Mutating a nanobody against a Chitinophaga TIGR02453 family protein

The target was a TIGR02453 family protein from Chitinophaga, with this sequence: MEIISLTAEEQALVVNADWLYLKNNVLQKVMALMGQLQRALETHPGTKIFPFPEHTLQAGGKISRGERYKELPYIILDYPRFFSRHNIFAFRTMFWWGHYFVATLHLAGAEKEKYSDAITSAWQQLAEHQFQVYLQEDPWHHDLENGNYKLISAIPVLEFKQLIARRSFIKLAKPYSFEEWGKIVPEVVRDYALLLQVLVNTD

The starting binder was this nanobody, numbered sequentially along its chain: QVQLQESGGGLVQPGGSLRLSCAASGSTFSDLNLGWYRQPPGKQREWVATITEDLYESYADSVKGRFAISRDNAKNTVYLQMNDLKPEDTAVYYCNAWDLSDDSWGQGTQVTVSS

Predicted complex (target, then binder):
Amino acid sequence: MEIISLTAEEQALVVNADWLYLKNNVLQKVMALMGQLQRALETHPGTKIFPFPEHTLQAGGKISRGERYKELPYIILDYPRFFSRHNIFAFRTMFWWGHYFVATLHLAGAEKEKYSDAITSAWQQLAEHQFQVYLQEDPWHHDLENGNYKLISAIPVLEFKQLIARRSFIKLAKPYSFEEWGKIVPEVVRDYALLLQVLVNTD
Amino acid sequence: QVQLQESGGGLVQPGGSLRLSCAASGSTFSDLNLGWYRQPPGKQREWVATITEDLYESYADSVKGRFAISRDNAKNTVYLQMNDLKPEDTAVYYCNAWDLSDDSWGQGTQVTVSS
């Protein structure tokens, strides 16, 4: 019979129940924070006037959670959210243990084509506000590392335009540090409103 | 975790078609995103297609218009319909099931496109 043993470090961890209690308390606070964020997004004047895809706001928000995104706990709010077989319009806010909060605007299909010119024209504004753009062909990575995203300020405008034109989707993201915990909700709401303004600009 | 088993690979002529299947065991299948990856001879594994739990489909540029991904949640099965096959589609094809917490991989099925 093979003996399964713990390393000394694993042994020290397995006897430490106090940190698991604290972890659970933190996750409950994040769930509450996501609820506050959803209410703030729902009531924002921009949400009421922006021409979202039909039924987007009626579908409401979705909060998801798990223990192991790249081995670490996470909590996600998707609001507003519109997913169909070929189209996406979604605003995602993710808490990722040990890393950051990140807000992501995800457009795919007809929604991506509808707003591509507005986003391309907003290159300077997006760059000045420290937005990042997604680089991979596979759209389903959520972390900012490993070559998945690049600061728009680090991308020449012609290269940015080519990237947007080449893909059937766009993802724009911005992280929020845990050091600014008390400001996360208002900052995400501010950046959400900025993104909606970018999208309605038609030049 | 979910256990994945691919089938339907084989030898096919250029221009031909194959349908890959991937059967999953697990009660959470409908909550998972599903995908196909492939590893051509001597190359790294590359993404082919994804179908999300919300039924959103996405495809790599190299297969768009030729391949179709679908899922049958009642049978816990994901499919890849491959049409107009080309020699460069030759690879081991892997089924993948994932959410933000976990990903699971099948053992692979060989597809060879050769005259």
């Amino acid at each position: 019979m093979e003996i399964i043993s713990l390393t000394a470090e694993e042994q020290a961890l397995v006897v430490n129940a106090d940190w698991l209690y604290l972890k659970n308390n933190v996750l409950q606070k994040v769930m509450a924070l996501m609820g506050q964020l959803q209410r703030a997004l729902e009531t924002h004047p921009g949400t009421k006037i922006f021409p979202f895809p039909e039924h987007t706001l009626q579908a409401g928000g979705k909060i998801s959670r798990g223990e192991r995104y790249k081995e670490l706990p996470y909590i996600i709010l998707d609001y507003p959210r519109f997913f169909s077989r070929h189209n996406i319009f979604a605003f995602r806010t993710m808490f990722w243990w040990g890393h950051y909060f990140v807000a992501t605007l995800h457009l795919a299909g007809a929604e991506k084509e509808k707003y591509s010119d507005a986003i391309t024209s907003a290159w300077q504004q997006l760059a000045e506000h420290q937005f990042q753009v997604y680089l991979q062909e596979d759209p389903w990575h959520h972390d900012l590392e490993n070559g998945n995203y690049k600061l728009i300020s680090a991308i020449p405008v012609l290269e940015f335009k080519q990237l947007i034109a080449r893909r059937s989707f766009i993802k724009l993201a911005k992280p929020y540090s845990f050091e600014e915990w008390g400001k996360i909700v208002p900052e995400v709401v501010r950046d959400y409103a900025l993104l909606l303004q970018v999208l309605v600009n038609t030049d | 975790q979910v256990q994945l088993q691919e089938s339907g690979g084989g030898l096919v002529q250029p221009g031909g078609s194959l349908r890959l299947s991937c059967a999953a065991s697990g009660s959470t299948f409908s909550d998972l995103n599903l995908g196909w990856y492939r590893q051509p001879p001597g190359k790294q594994r590359e993404w082919v297609a994804t179908i999300t739990e919300d039924l959103y489909e996405s495809y790599a540029d190299s297969v768009k218009g030729r391949f179709a991904i679908s899922r049958d949640n009642a049978k816990n099965t994901v499919y890849l319909q491959m049409n107009d096959l080309k020699p460069e589609d030759t690879a081991v094809y892997y089924c993948n099931a994932w959410d933000l917490s976990d990903d699971s991989w099948g053992q692979g099925t060989q597809v060879t496109v050769s005259s």

All structures here were computed, and the effect of each mutation was inferred from a model of the interface rather than measured.

1. Following L to E at position 100, in CDR3, the binder was predicted to bind the target more weakly. The leucine had nestled among the target's Y69, Y74, I76 and H142, while its backbone hydrogen-bonded to that of Y69. With glutamate, the model could not place the binder reliably. A carboxylate is costly to strip of water, and this largely aromatic and aliphatic patch probably offered little in return. The starting design remained the baseline.

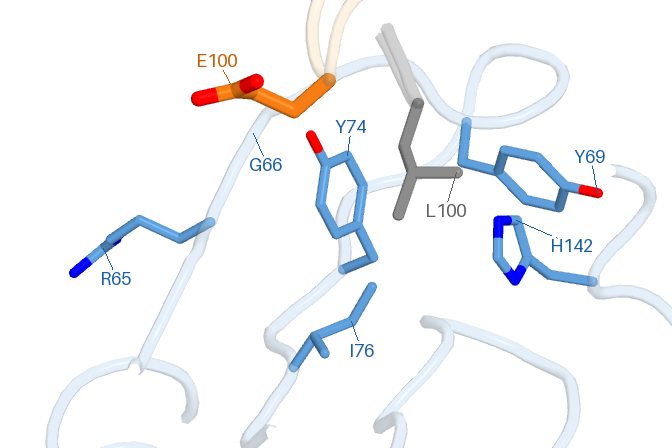
L to E at position 100, overlaid on the earlier design's pose near target Y69, Y74, I76 and H142, with the old side chain gray, the new one orange and target residues blue. Only one of the repeated predictions is pictured each time, with dashes for its possible hydrogen bonds; the description keeps to bonds found in a majority of the models.

2. In this model, L to G at position 55, in CDR2, appeared to leave the binder no better or worse at binding. The leucine had only grazed target R85, and glycine just brushed S84 and R85. Small contacts shifted elsewhere, including the loss of a hydrogen bond from binder Y37 to target D138. The leucine side chain seemed to contribute little, and the baseline stayed as it was.

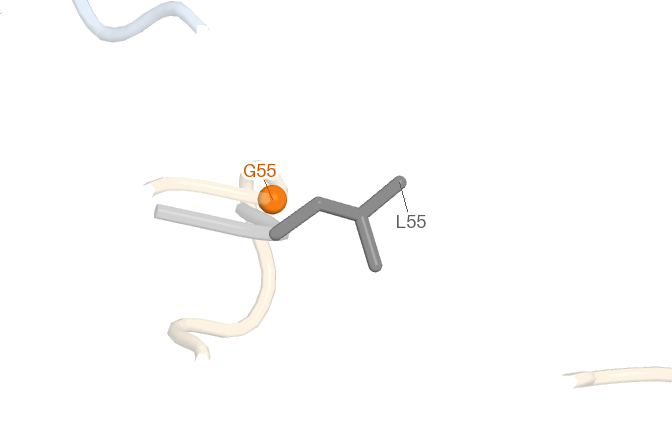
L to G at position 55, with no target residue close enough to be drawn.

3. D to G at position 54, also in CDR2, likely made a looser binder than the baseline. The aspartate had formed a salt bridge with target R81 and rested against F83, whereas the glycine variant had no dependable predicted placement. Glycine removes a side chain and also makes a loop more flexible, and this variant could not tell those effects apart. We kept the aspartate.

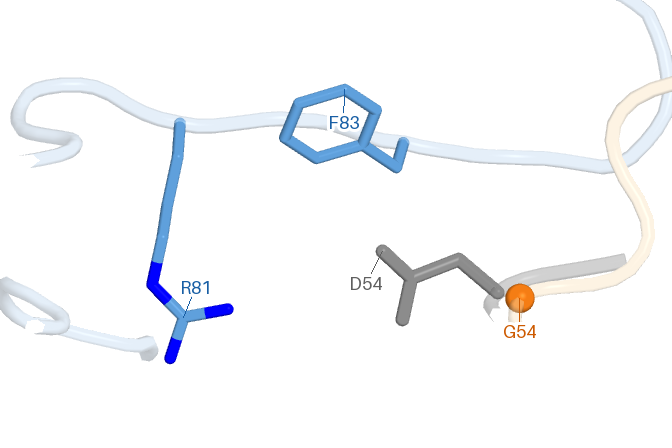
D to G at position 54, beside target R81 and F83.

4. Predicted binding after two CDR3 mutations, L to M at position 100 and S to D at position 101, was stronger. Methionine kept the leucine's contacts with target Y69, Y74, I76 and H142 and also reached M94, although the backbone hydrogen bond to Y69 disappeared. The serine had hydrogen-bonded to target Y74 and the backbone of E67, and lain against R68. Aspartate bonded to the backbone of both E67 and R68, and lay against R68 and Y74. A flexible nonpolar chain plausibly suited the patch, and a carboxylate is a good partner for backbone NH groups, but neither mutation could be credited alone. Binder S58 lost its hydrogen bond to target W140. Both mutations went into the new baseline.

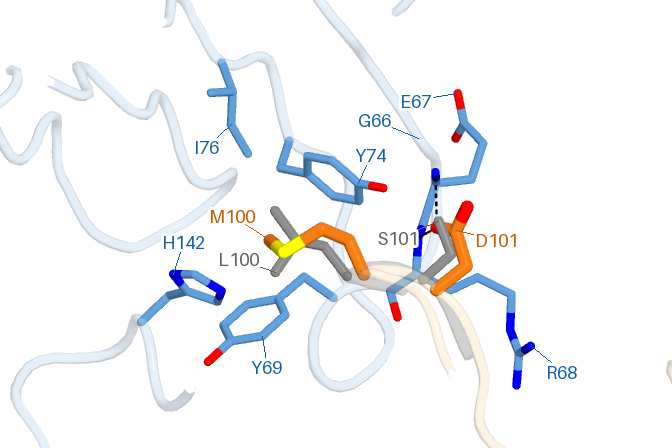
L to M at position 100 and S to D at position 101, with target E67, R68, Y69, Y74, I76 and H142.

5. Predicted affinity following Y to L at position 56, in CDR2, and D to G at position 101 turned out far lower. The tyrosine had spread across target H86, N87, I88, A108 and W140, while the aspartate had held the backbone of E67 and R68. The variant yielded no trustworthy complex. Leucine offers a smaller surface than tyrosine, and glycine has no side chain for hydrogen bonding, so either could have mattered. Neither was kept.

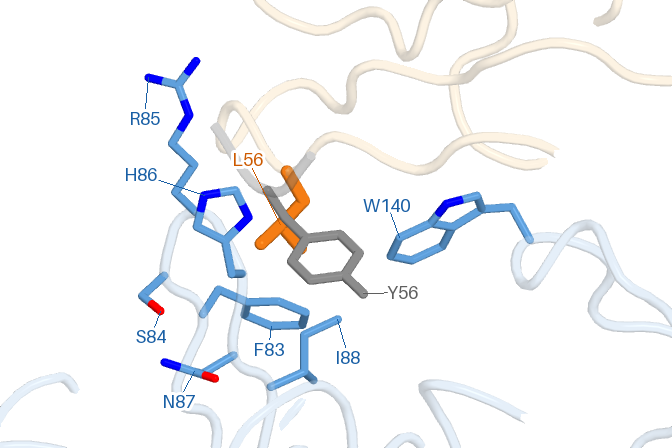
Y to L at position 56, near target F83, H86, N87, I88 and W140.

6. E to D at position 57, in CDR2, against the baseline was a tie in predicted binding. The glutamate had engaged target R85 through a salt bridge, close packing and a hydrogen bond between their backbones. Aspartate, one carbon shorter, hardly reached R85. The salt bridges from binder E53 to target K62 and from binder D54 to target R81 also went, while binder D61, in the framework, gained one with target R167. The gains may have offset the losses, or these bridges may have been worth little. The baseline kept E57.

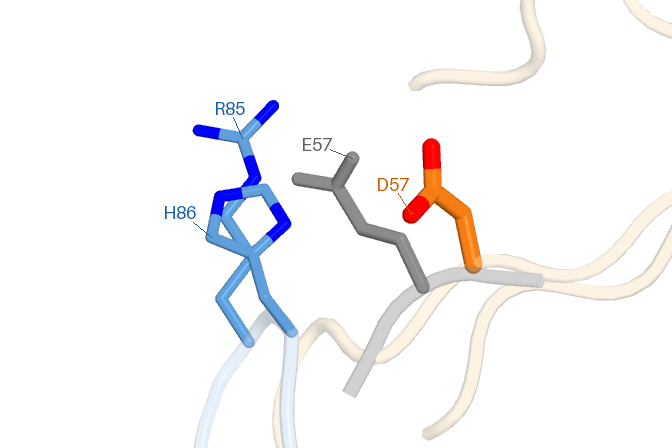
E to D at position 57, beside target R85 and H86.

7. Following Y to H at position 56 and D to Y at position 101, the binder was expected to bind far more weakly. The model found no convincing arrangement to replace the contacts of binder Y56 around target I88 and W140, or those of binder D101 with E67 and R68. Histidine is smaller and more polar than tyrosine, and a tyrosine ring cannot mimic a compact carboxylate. As in variant 5, both positions changed together, so we could not assign the loss. The baseline stood.

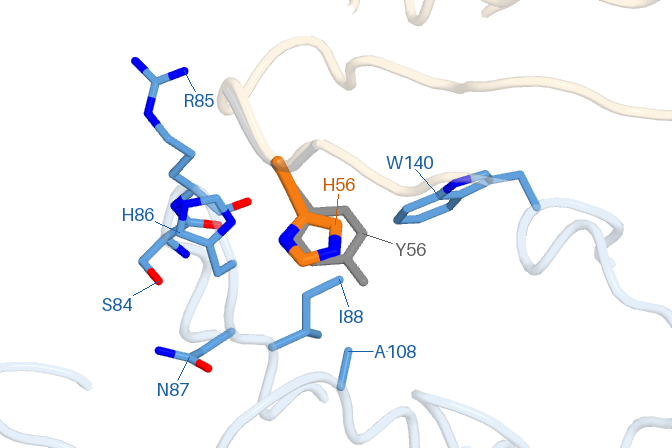
Y to H at position 56, with target H86, N87, I88, A108 and W140.

8. In this model, Y to V at position 56 appeared to leave the binder better at binding the target. Valine gave up the tyrosine's contacts with target H86, N87 and A108, kept I88 and W140, and added F83. Nearby, binder E57 now leaned on target H86, and binder S58 met P139 and recovered its hydrogen bond to W140. A compact hydrophobic side chain may have let this stretch of the binder seat more closely. The gain came despite losing the salt bridge from binder D54 to target R81. Since tyrosine was dispensable, position 101 became the stronger suspect in variants 5 and 7, though leucine and histidine were never tested alone. V56 joined the baseline.

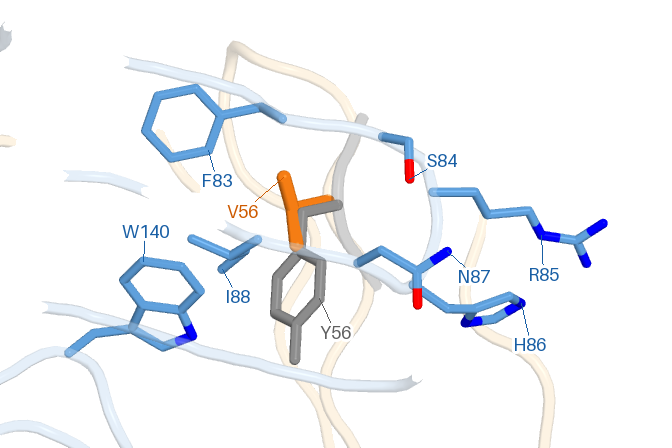
Y to V at position 56, among target F83, H86, I88 and W140.

9. D to S at position 54 together with S to R at position 58, both in CDR2, likely made a far looser binder. In the baseline, the aspartate touched target F83, and the serine sat against P139 and hydrogen-bonded to W140. The variant could not be docked with any certainty. Arginine may have been too long for the serine's place, but position 54 had already proved sensitive, so the cause stayed open. Both mutations were dropped.

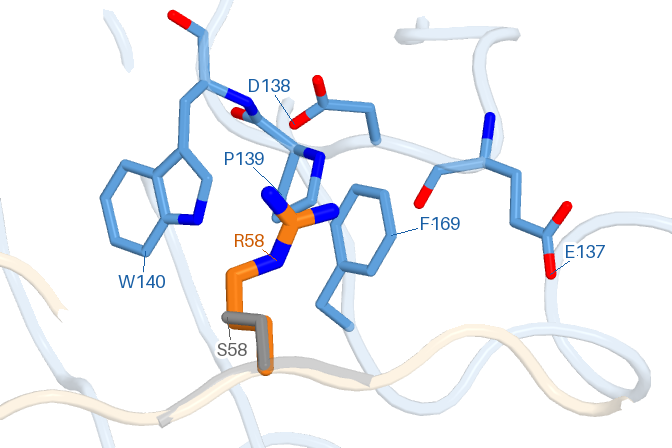
S to R at position 58, overlaid on the earlier design's pose near target E137, D138, P139 and W140.

10. Modelled binding after D to W at position 54 and D to N at position 102, in CDR3, was weaker. Tryptophan lay against target F83, as the aspartate had, and found no new partner for its large ring. Asparagine at 102 lost the salt bridge to target R68 and made no lasting contact, and binder D101 no longer rested against R68. Removing the charge that faced this arginine was a plausible cause, although the tryptophan could have contributed. The baseline was unchanged.

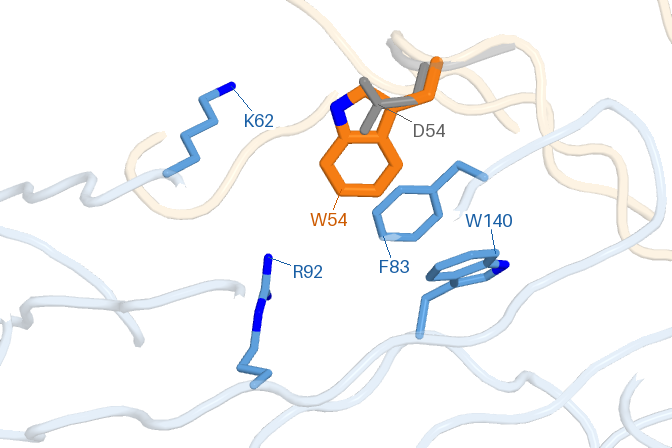
D to W at position 54, with target K62, F83, R92 and W140.

11. Predicted affinity following T to R at position 52, in CDR2, turned out higher. Like the threonine, arginine lay against target W140, but it also brought a positive charge close to target R92, which would normally be unfavorable. Arginine can stack well on an aromatic ring, and that may have outweighed the repulsion. Elsewhere, binder D61 gained a salt bridge with target R167, and binder D54 lost touch with F83. The contacts did not fully explain the improvement. R52 was carried into the baseline.

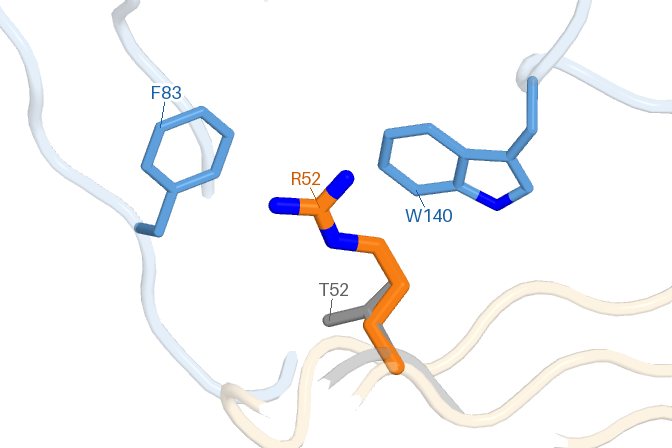
T to R at position 52, near target F83 and W140.

12. D to W at position 101 against the baseline gave a large predicted advantage to the baseline. By now the aspartate was hydrogen-bonding to target Y74 as well as to the backbone of E67 and R68. With tryptophan, no reliable complex emerged. This mutation isolated position 101, and it suggested that the site needed a small polar group whose bonds a bulky ring could not reproduce. We retained D101.

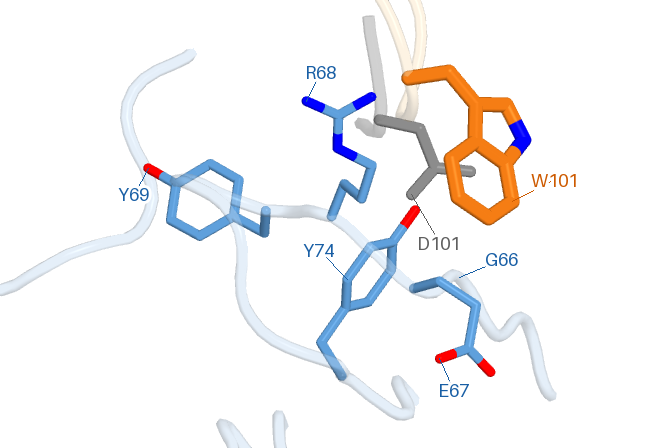
D to W at position 101, beside target E67, R68, Y69 and Y74.

13. Following S to Y at position 58, the binder was predicted to bind far more weakly. The serine had fitted against target P139 while hydrogen-bonding to W140, and the tyrosine variant had no credible placement. Tyrosine also carries a hydroxyl, but at the far end of a large ring. Together with the arginine in variant 9, this pointed to a shortage of room. Serine stayed.

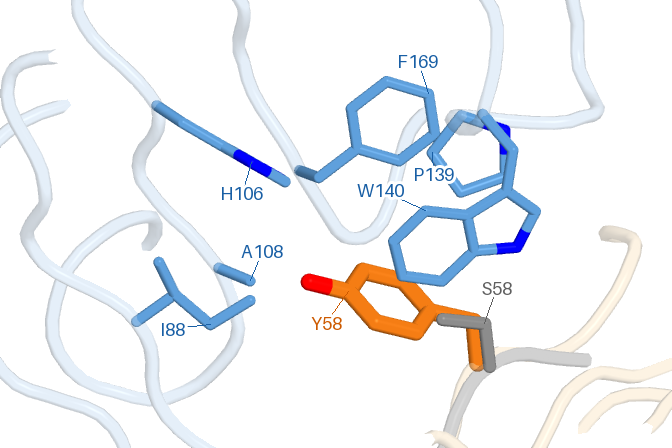
S to Y at position 58, near target I88, H106, P139, W140 and F169.

14. In this model, D to T at position 101 with D to E at position 102 appeared to leave the binder far worse at binding. Threonine still touched target R68 but made none of the aspartate's hydrogen bonds. Glutamate kept the negative charge at 102, yet lost the salt bridge to R68 and found no stable partner. The bridge from binder D61 to target R167 also disappeared. Side-chain length and shape seemed to matter here beyond polarity or charge, though the mutations could not be separated. Both aspartates remained.

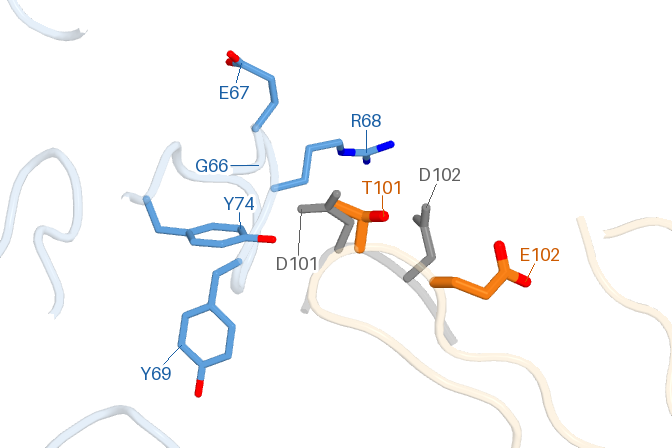
D to T at position 101 and D to E at position 102, with target E67, R68, Y69 and Y74.

15. L to F at position 55 likely made the binder neither tighter nor looser than the baseline. Phenylalanine, like leucine, only skimmed target R85. With glycine also neutral here, the position appeared to lie outside the working interface. The baseline kept its leucine.

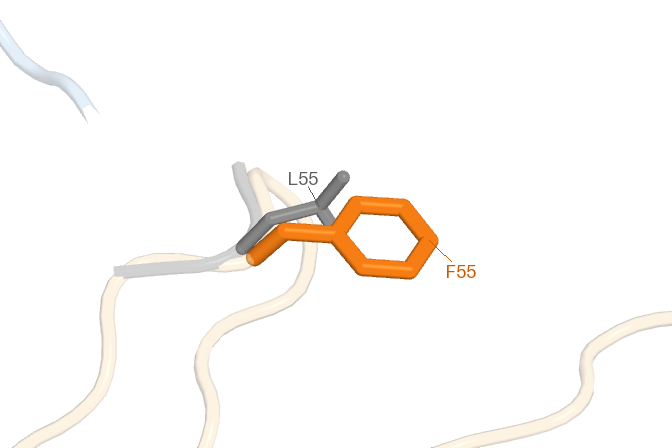
L to F at position 55, with no target residue near enough to be shown.

The best design overall was variant 11, which carried T to R at position 52, Y to V at position 56, L to M at position 100 and S to D at position 101. It was predicted to bind far better than the starting design, with a confidently modelled interface.

Its sequence was: QVQLQESGGGLVQPGGSLRLSCAASGSTFSDLNLGWYRQPPGKQREWVATIREDLVESYADSVKGRFAISRDNAKNTVYLQMNDLKPEDTAVYYCNAWDMDDDSWGQGTQVTVSS

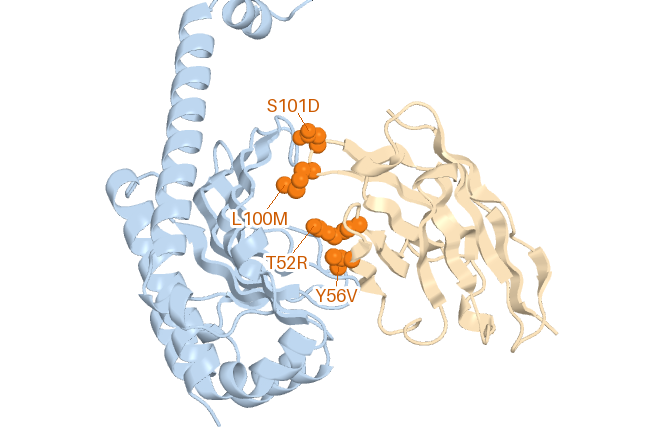
The whole final complex, with the target pale blue, the binder pale orange and the side chains that differ from the start as orange spheres.

The predictions favored a binder that surrounded target W140, using T50, R52, V56, S58 and W98, with framework W47 against the neighboring E137, D138 and P139. Of the residues tried, they preferred arginine at 52, a compact hydrophobe at 56 facing target F83 and I88, and a small hydrogen-bonding serine at 58. In CDR3, they favored a nonpolar side chain at 100 against target Y69, Y74 and I76, followed by aspartates at 101 and 102, the first bonding to the backbone of target E67 and R68 and the second pairing with the charge of R68.

They disfavored a carboxylate at 100, bulk at 58 or 101, and every variant that replaced binder D101 or D102, although most of those carried a second mutation. Binder D54 was also best left alone, for reasons its shifting contacts did not explain. Position 55 tolerated both small and large residues, and position 57 accepted either acid.